Interviewer: This site mixes exposed hydrocarbon with charged and polar groups, across helices and loops. A binder has to cover the greasy parts while giving partners to the polar groups it takes out of water. The target is an ABM domain-containing protein from Alphaproteobacteria.

Its sequence is: MALVLPDLPPPATGEHTPYCIIAKHRAAPGQGEALVTRMLEDLEATRSETGCLQFHIHRDRSDPDLIVIYEVWRSVDAVKSHFSEAYVQRFVVDGGELEPGDMETQWLEMLSPYASGRDPR

The starting minibinder, of 91 residues, is: RRRRSEEDEAGEAGESGEEREARKARFMQFMEQRRPLFEEYFRAGRLHDFVDRIWRELEELAAGESPAVLQNFMVDFPFYLADLVRRRRRQ

Here is the predicted structure of the unmutated complex.
């Protein structure tokens, strides 16, 4: 199958809520913990980007090799800036050894007003 | 901060679907010409150096163009790279 580059779906007309992503990463069998460990190395850098509102790494409760990242970005341009970071591209190199299958990404329109909720401190 | 910047609005107004496809074709050609270079770095265990080199070369490819052109190349690169690494590892 020929590679198709994504066009990051644009916001709808009149949309003013953050751009949300659910990224499903399937690790090679038994490599879920290694993949999470690698993802955690970039967590602070990712959360320090001014366009990053939320970035949370999850393991599926029934499948330890399915890692799901929930991401909330100020805009689609913030997502583009994130993908433009050198550390993201280095993760692709390192993560490619740990996740042999295609990553599944959901590009989401947030239909409710954004609320970060309570500080969990 | 949820609003588009003036630069983003101008960039979208200036690029048709045909222009976007031409830009992606430029990126694909750029990367395809560098497949032998990828293989050299892969075999040497230096893929992080390959990434750094492609970054500099993409800046050169986009030189003199709007900032959005370089940004979009940099968006396309991780998807192309991920596919390339996965296919090579399967061999």
């Amino acid at each position: 199958m020929a590679l198709v580059l994504p066009d990051l779906p644009p916001p709808a007309t009149g949309e003013h809520t953050p751009y949300c992503i659910i990224a499903k990463h399937r690790a090679a069998p038994g490599q879920g913990e290694a993949l999470v460990t690698r993802m955690l190395e970039d967590l602070e850098a990712t959360r320090s980007e001014t366009g990053c509102l939320q970035f949370h790494i999850h393991r599926d409760r029934s499948d330890p090799d399915l890692i799901v990242i929930y991401e909330v970005w100020r805009s689609v341009d913030a997502v583009k800036s994130h993908f433009s970071e050198a550390y993201v591209q280095r993760f692709v190199v390192d993560g490619g050894e740990l996740e042999p299958g295609d990553m599944e990404t959901q590009w989401l329109e947030m239909l409710s007003p954004y609320a970060s909720g309570r500080d969990p401190r | 901060r949820r609003r588009r910047s003036e630069e983003d609005e101008a960039g979208e107004a200036g690029e048709s679907g045909e222009e976007r496809e031409a830009r992606k074709a430029r990126f694909m050609q750029f990367m395809e010409q560098r497949r032998p270079l990828f293989e050299e770095y892969f075999r040497a265990g230096r893929l992080h150096d390959f990434v750094d080199r492609i970054w500099r070369e993409l800046e050169e490819l986009a030189a003199g163009e709007s900032p959005a052109v370089l940004q979009n190349f940099m968006v396309d690169f991780p998807f192309y790279l991920a596919d390339l690494v996965r296919r090579r590892r399967r061999q």

How do the two meet?

Designer: Every structure and binding effect here is inferred by computation, not measured. The binder's second helix lies against the target's N-terminal loop, around L5 and D7. Its third and fourth helices cover the largely helical target stretch from K80 to E97, and the fourth reaches that loop too. Each design makes swaps in the binder and is compared with the parent sequence, meaning the best so far.

Interviewer: What happens with R20->Y + F77->L + L81->I?

Designer: The design ranks about the same, so the parent sequence stays. Tyrosine at 20 gives up a salt bridge to target D7. In the fourth helix, leucine at 77 still meets target Q89, while isoleucine at 81 keeps target V92 but loses V93. Binder K24 also loses its bridge to D7, though binder E21 no longer crowds that like charge, which may compensate.

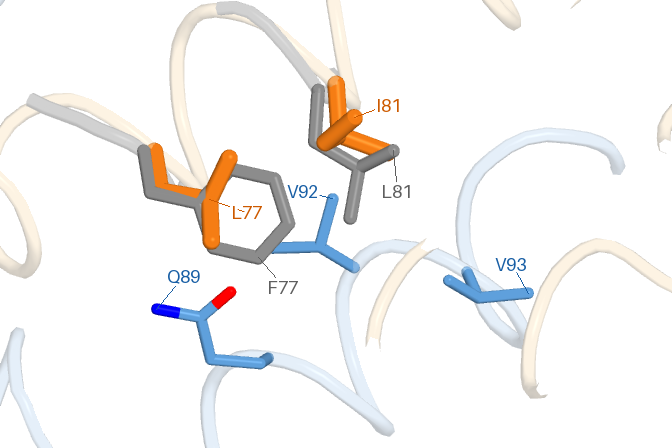
L81->I and F77->L beside target Q89, V92 and V93, with old side chains gray, new ones orange and target residues blue. Throughout, dashed lines are the polar contacts of just the one model drawn; a bond that most other predictions lack is treated as absent in the text.

Interviewer: And M28->Y + L47->W + Q71->W?

Designer: The calculation strongly disfavors it. In the parent sequence these positions touch target L5, V93 and K80, respectively. All become large aromatics, so crowding is plausible, but the variant cannot be placed reliably and no single swap can be blamed.

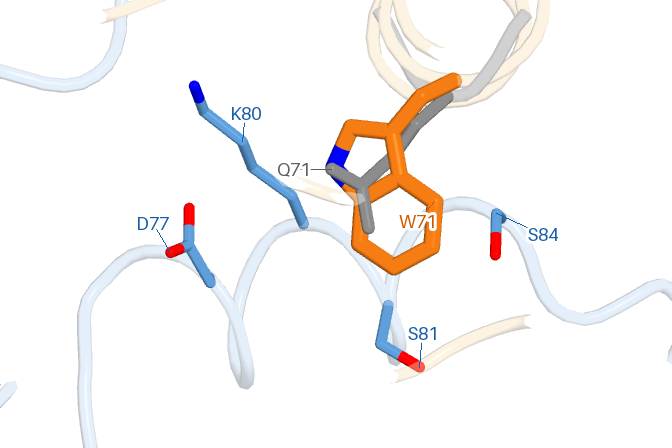
Q71->W near target D77, K80, S81 and S84.

Interviewer: What about F27->L + L47->K + Q71->M?

Designer: It ranks far worse, and its placement is uncertain. The swaps remove a ring from target L5, put a charge where leucine met target V93, and delete the amide that hydrogen-bonded to target S81. Any of these could contribute.

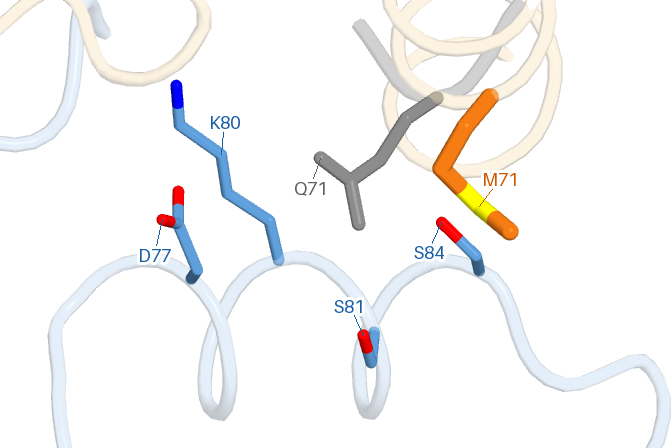
Q71->M, laid onto the earlier design's pose, near target K80, S81 and S84.

Interviewer: How does R1->T + R20->K + F27->V fare?

Designer: It is predicted to impair binding, with no dependable geometry to inspect. Binder R1 has no steady partner, and lysine at 20 keeps the charge that paired with target D7. That makes the smaller side chain at 27, facing target L5, a suspect, though it is not isolated.

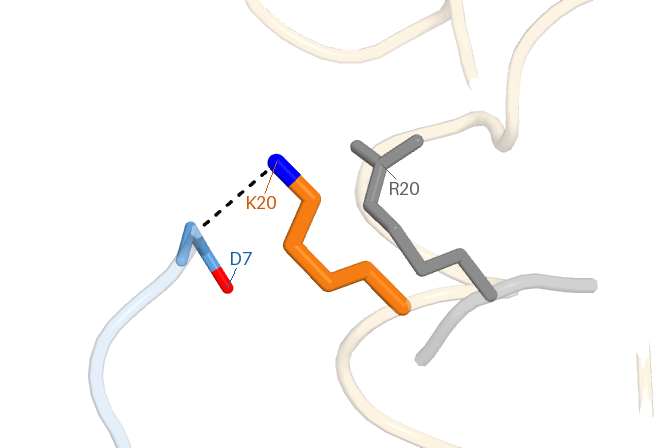
R20->K beside target D7.

Interviewer: What does H48->K do alone?

Designer: It is predicted to destabilize the complex. This third-helix histidine rests against target R90 and V93 and hydrogen-bonds to D94. Lysine makes a salt bridge to D94 but loses the packing, and binder L81 also leaves V93. The charge pair apparently cannot replace the ring's fit.

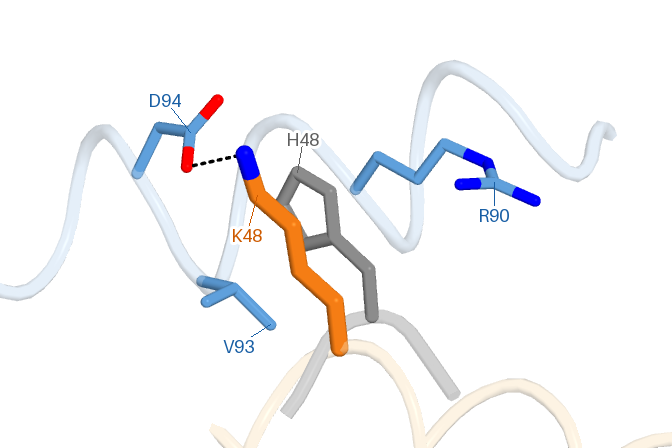
H48->K with target R90, V93 and D94.

Interviewer: And M28->I + V75->T + L81->D?

Designer: This design ranks far worse, without a trustworthy model of the complex. Binder V75 normally meets target K80 and F83, and binder L81 covers target V92 and V93. Burying a hydroxyl or especially a carboxylate there is probably costly, although the branched isoleucine near target L5 may matter too.

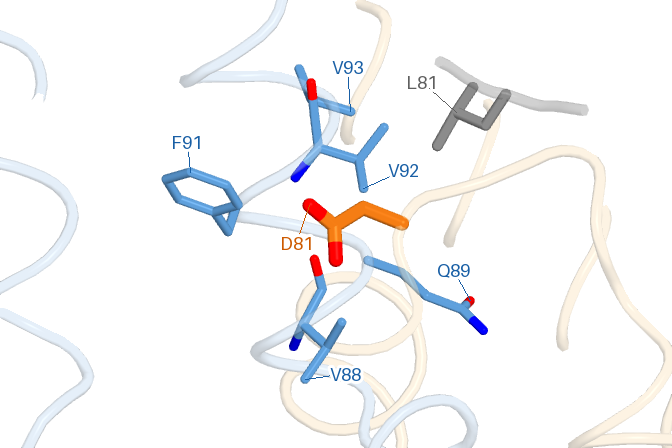
L81->D, laid onto the earlier design's pose, near target Q89, V92 and V93.

Interviewer: What comes of D8->E + M28->Q + D52->N?

Designer: The calculation disfavors it. Position 8 loses its contact with the like-charged target D77, and position 52 its faint touch on target R90. Glutamine at 28 still reaches target L5, but an amide may suit leucine less well than methionine does. The contacts do not settle the cause.

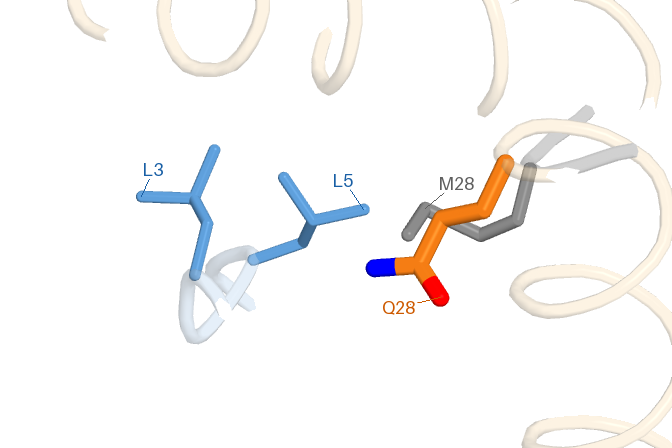
M28->Q beside target L3 and L5.

Interviewer: What about L47->W by itself?

Designer: It ranks worse. Tryptophan keeps target V93, reaches E97 and hydrogen-bonds to D94. However, binder H48 comes off V93, and binder N72 loses its hydrogen bond to target K80. The large ring may win its contacts at the expense of the surrounding fit.

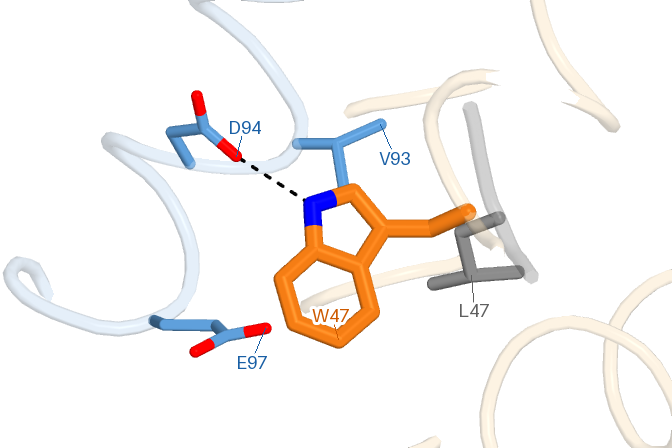
L47->W with target V93, D94 and E97.

Interviewer: And V75->Q?

Designer: That swap is predicted to impair binding. Glutamine retains target K80 and F83 and extends to L8, but binder N72 loses its bond to K80 and binder L81 slips off target V93. A longer, polar side chain seems poorly matched to this largely greasy spot.

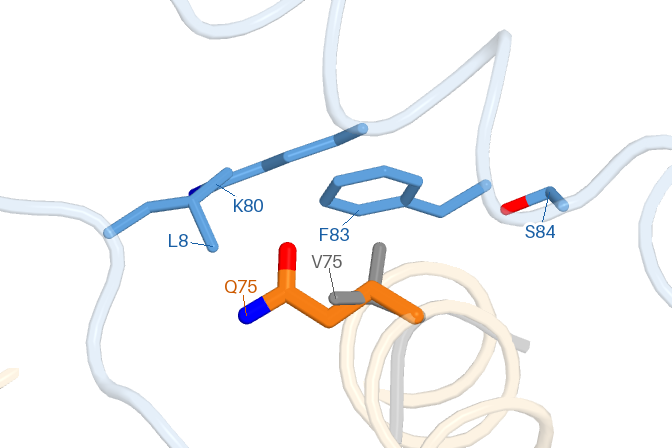
V75->Q among target L8, K80, F83 and S84.

Interviewer: How about R2->L + K24->E + V75->E?

Designer: It is strongly disfavored, and the calculation finds no convincing arrangement. Binder R2 has no steady contact to lose. Glutamate at 24, though, replaces the partner of target D7 with a like charge, and at 75 it brings charge toward target F83. Both are plausible penalties. The starting design remains the parent sequence.

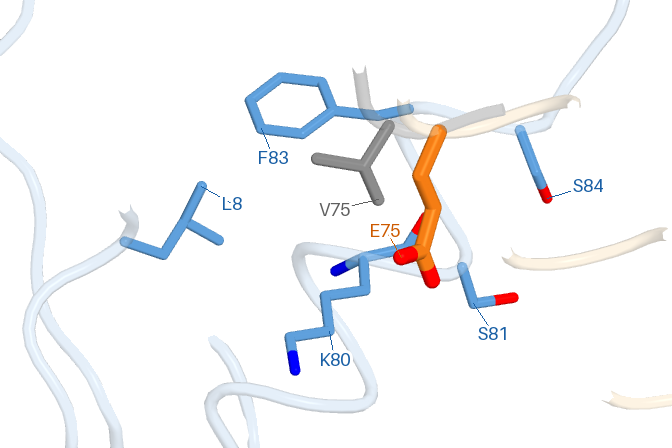
V75->E near target L8, K80 and F83.

Interviewer: What happens with L47->A + P78->S + D83->Y?

Designer: It is predicted to improve binding greatly and becomes the parent sequence. Proline at 78, in the fourth helix, simply leaned on target Q89. Serine hydrogen-bonds to Q89 and to the backbone of target F83, and removing proline may also ease the helix. Tyrosine at binder position 83 offers target L3 a ring in place of a carboxylate, while alanine at 47 only grazes target V93. Binder F79 and Y80 gain contact with target L8 and L5, respectively. This design alone cannot divide the credit.

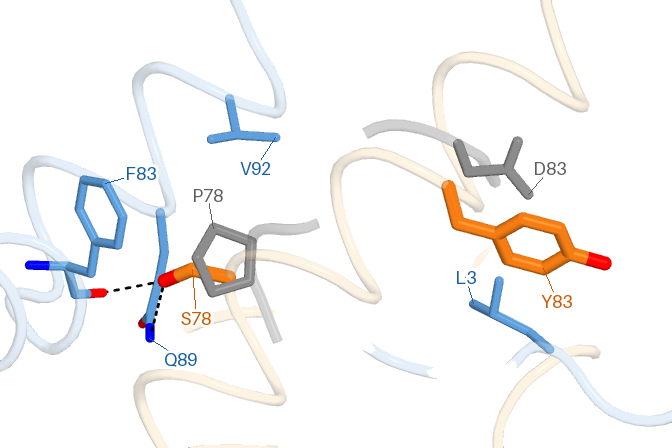
P78->S and D83->Y with target L3, F83, Q89 and V92.

Interviewer: From there, what about R20->Y + V51->W + D52->Q?

Designer: It ranks far worse. Where valine made only light contact, tryptophan presses against target A86, Q89 and R90 and hydrogen-bonds to Q89. But the other swaps remove salt bridges to target D7 and R90, and binder V85 leaves target G96. Lost charge pairs, excess bulk or both could be responsible.

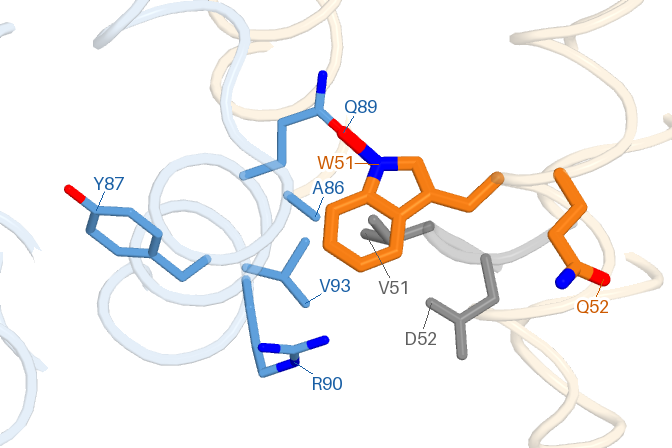
V51->W and D52->Q near target A86, Q89, R90 and V93.

Interviewer: And K24->R?

Designer: The ranking is essentially unchanged, so lysine stays. Arginine preserves the salt bridge to target D7 and adds hydrogen bonds to the backbone of target L5 and P6, while binder Y80 loses L5. The extra bonds bring no clear net benefit.

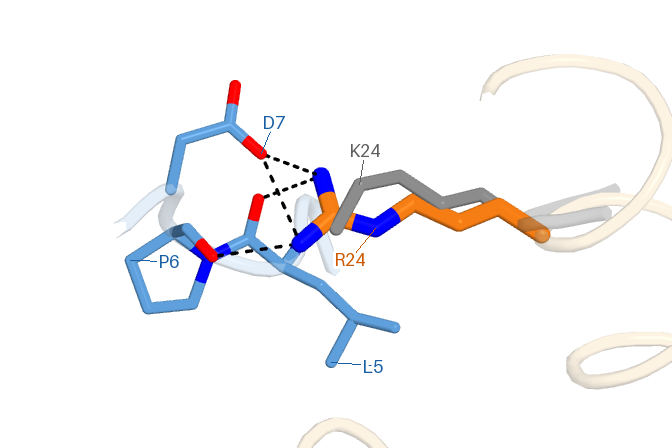
K24->R beside target L5, P6 and D7.

Interviewer: What does the reversal A47->L do?

Designer: It leaves predicted binding about the same, and alanine is kept. Leucine restores fuller contact with target V93, while binder F42 loses target E97. This suggests that the earlier gain came from P78->S, D83->Y or the two together.

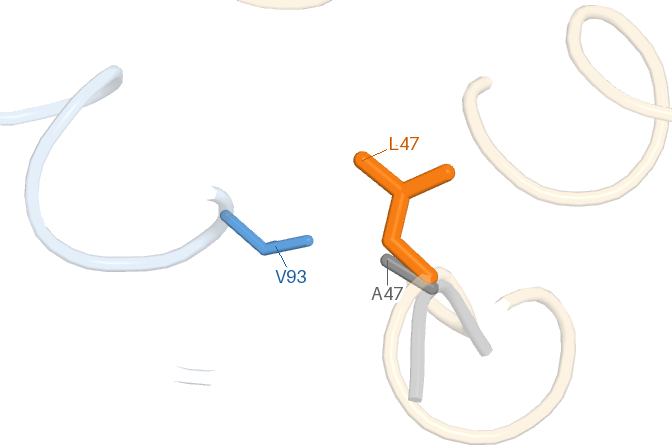
A47->L beside target V93.

Interviewer: How does E9->I + F42->D + N72->E fare?

Designer: The calculation has no clear preference, so the parent sequence stands. Position 9 has no steady contact either way. Aspartate at 42 gives up target V93 and E97, while glutamate at 72 turns a glancing contact with target K80 into a salt bridge. The effects may cancel, or each may be small.

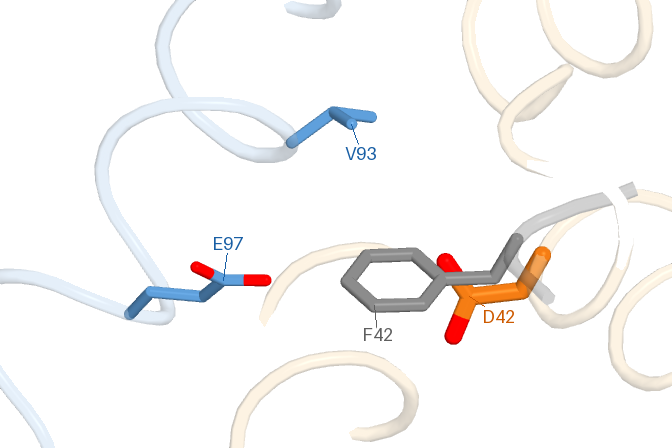
F42->D near target V93 and E97.

Interviewer: And F77->R?

Designer: It is predicted to destabilize the complex greatly. Arginine still lies against target Q89 and adds a hydrogen bond to it, but binder W55 loses target E85, A86 and Q89. Since leucine at 77 was tolerated in an earlier combination, this position may need a hydrophobic side chain to support its neighbors.

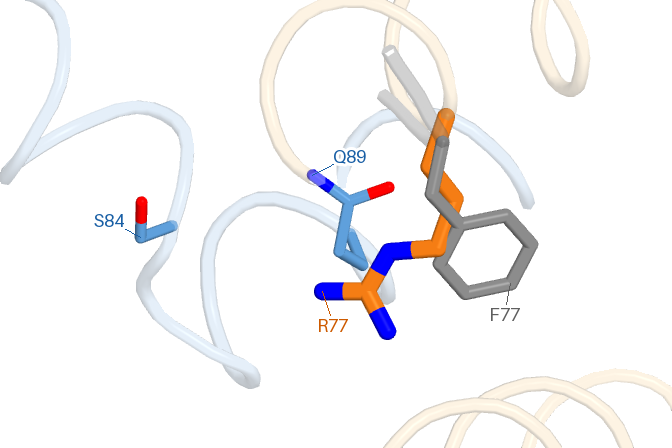
F77->R with target S84 and Q89.

Interviewer: What about K24->W + Q71->W + M74->Y?

Designer: It ranks about level and is not carried forward. Tryptophan at 24 trades the bridge to target D7 for contact along target L3 through P6, as binder F27 and M28 lose L5. Tryptophan at 71 sits more fully against target K80 and S81, and tyrosine at 74 keeps methionine's contacts with target S84 and Q89. Much of this looks like an exchange of contacts.

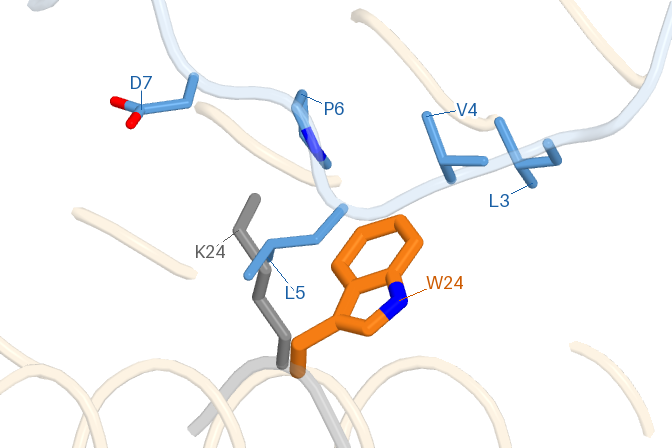
K24->W along target L3, V4, L5, P6 and D7.

Interviewer: What does W55->R do?

Designer: The calculation favors it, and it becomes the parent sequence. This third-helix tryptophan lay across target S84, E85, A86 and Q89. Arginine keeps A86 and hydrogen-bonds to Q89 and the backbone of S84, while binder K24 gains a bond to the backbone of target L5. A flexible hydrogen-bond donor probably suits this polar patch better than a broad ring.

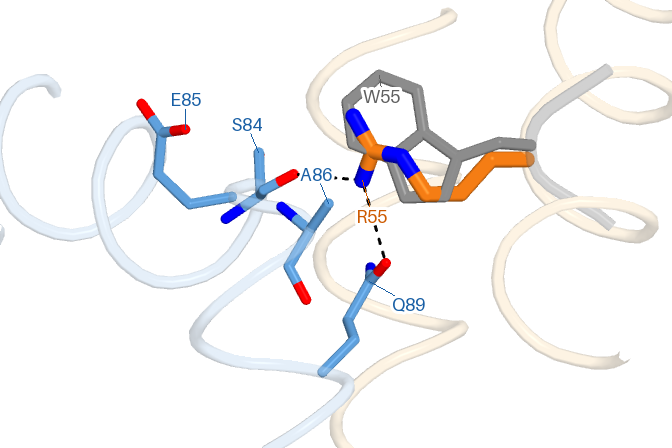
W55->R with target S84, E85, A86 and Q89.

Interviewer: Which design ranks best overall?

Designer: The one carrying L47->A + W55->R + P78->S + D83->Y. It ranks far better than the start, and its interface is predicted with confidence.

Its sequence is: RRRRSEEDEAGEAGESGEEREARKARFMQFMEQRRPLFEEYFRAGRAHDFVDRIRRELEELAAGESPAVLQNFMVDFSFYLAYLVRRRRRQ

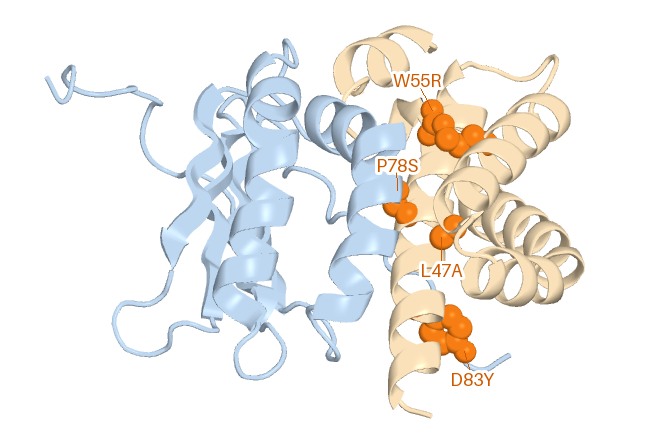
The whole final complex, with the target pale blue, the binder pale orange and side chains that differ from the start as orange spheres.

Interviewer: What does this target want from a binder?

Designer: The predictions favor hydrogen bonds to target Q89 and the backbone of target F83 and S84, supplied by binder S78 and R55. The arginine is supported by a single swap, whereas the serine shares its evidence with binder Y83, the aromatic partner of target L3.

Around that polar center, they favor hydrophobic cover: binder F27, M28 and Y80 over target L5, binder V75 and F79 against target F83, and binder L81 by target V93, with a nonpolar residue at 77. Binder H48 is preferred to lysine beside target D94. Binder K24 and D52 pair with target D7 and R90, although position 24 tolerates alternatives, and position 47 takes alanine or leucine.

They disfavor glutamine at 75, arginine at 77 and tryptophan at 47, even though each adds a contact. Combined swaps also caution, less directly, against acids at 75 or 81, shrinking 27 and enlarging 51. In these predictions, a new contact is most promising when it matches the local chemistry and leaves its neighbors' packing intact.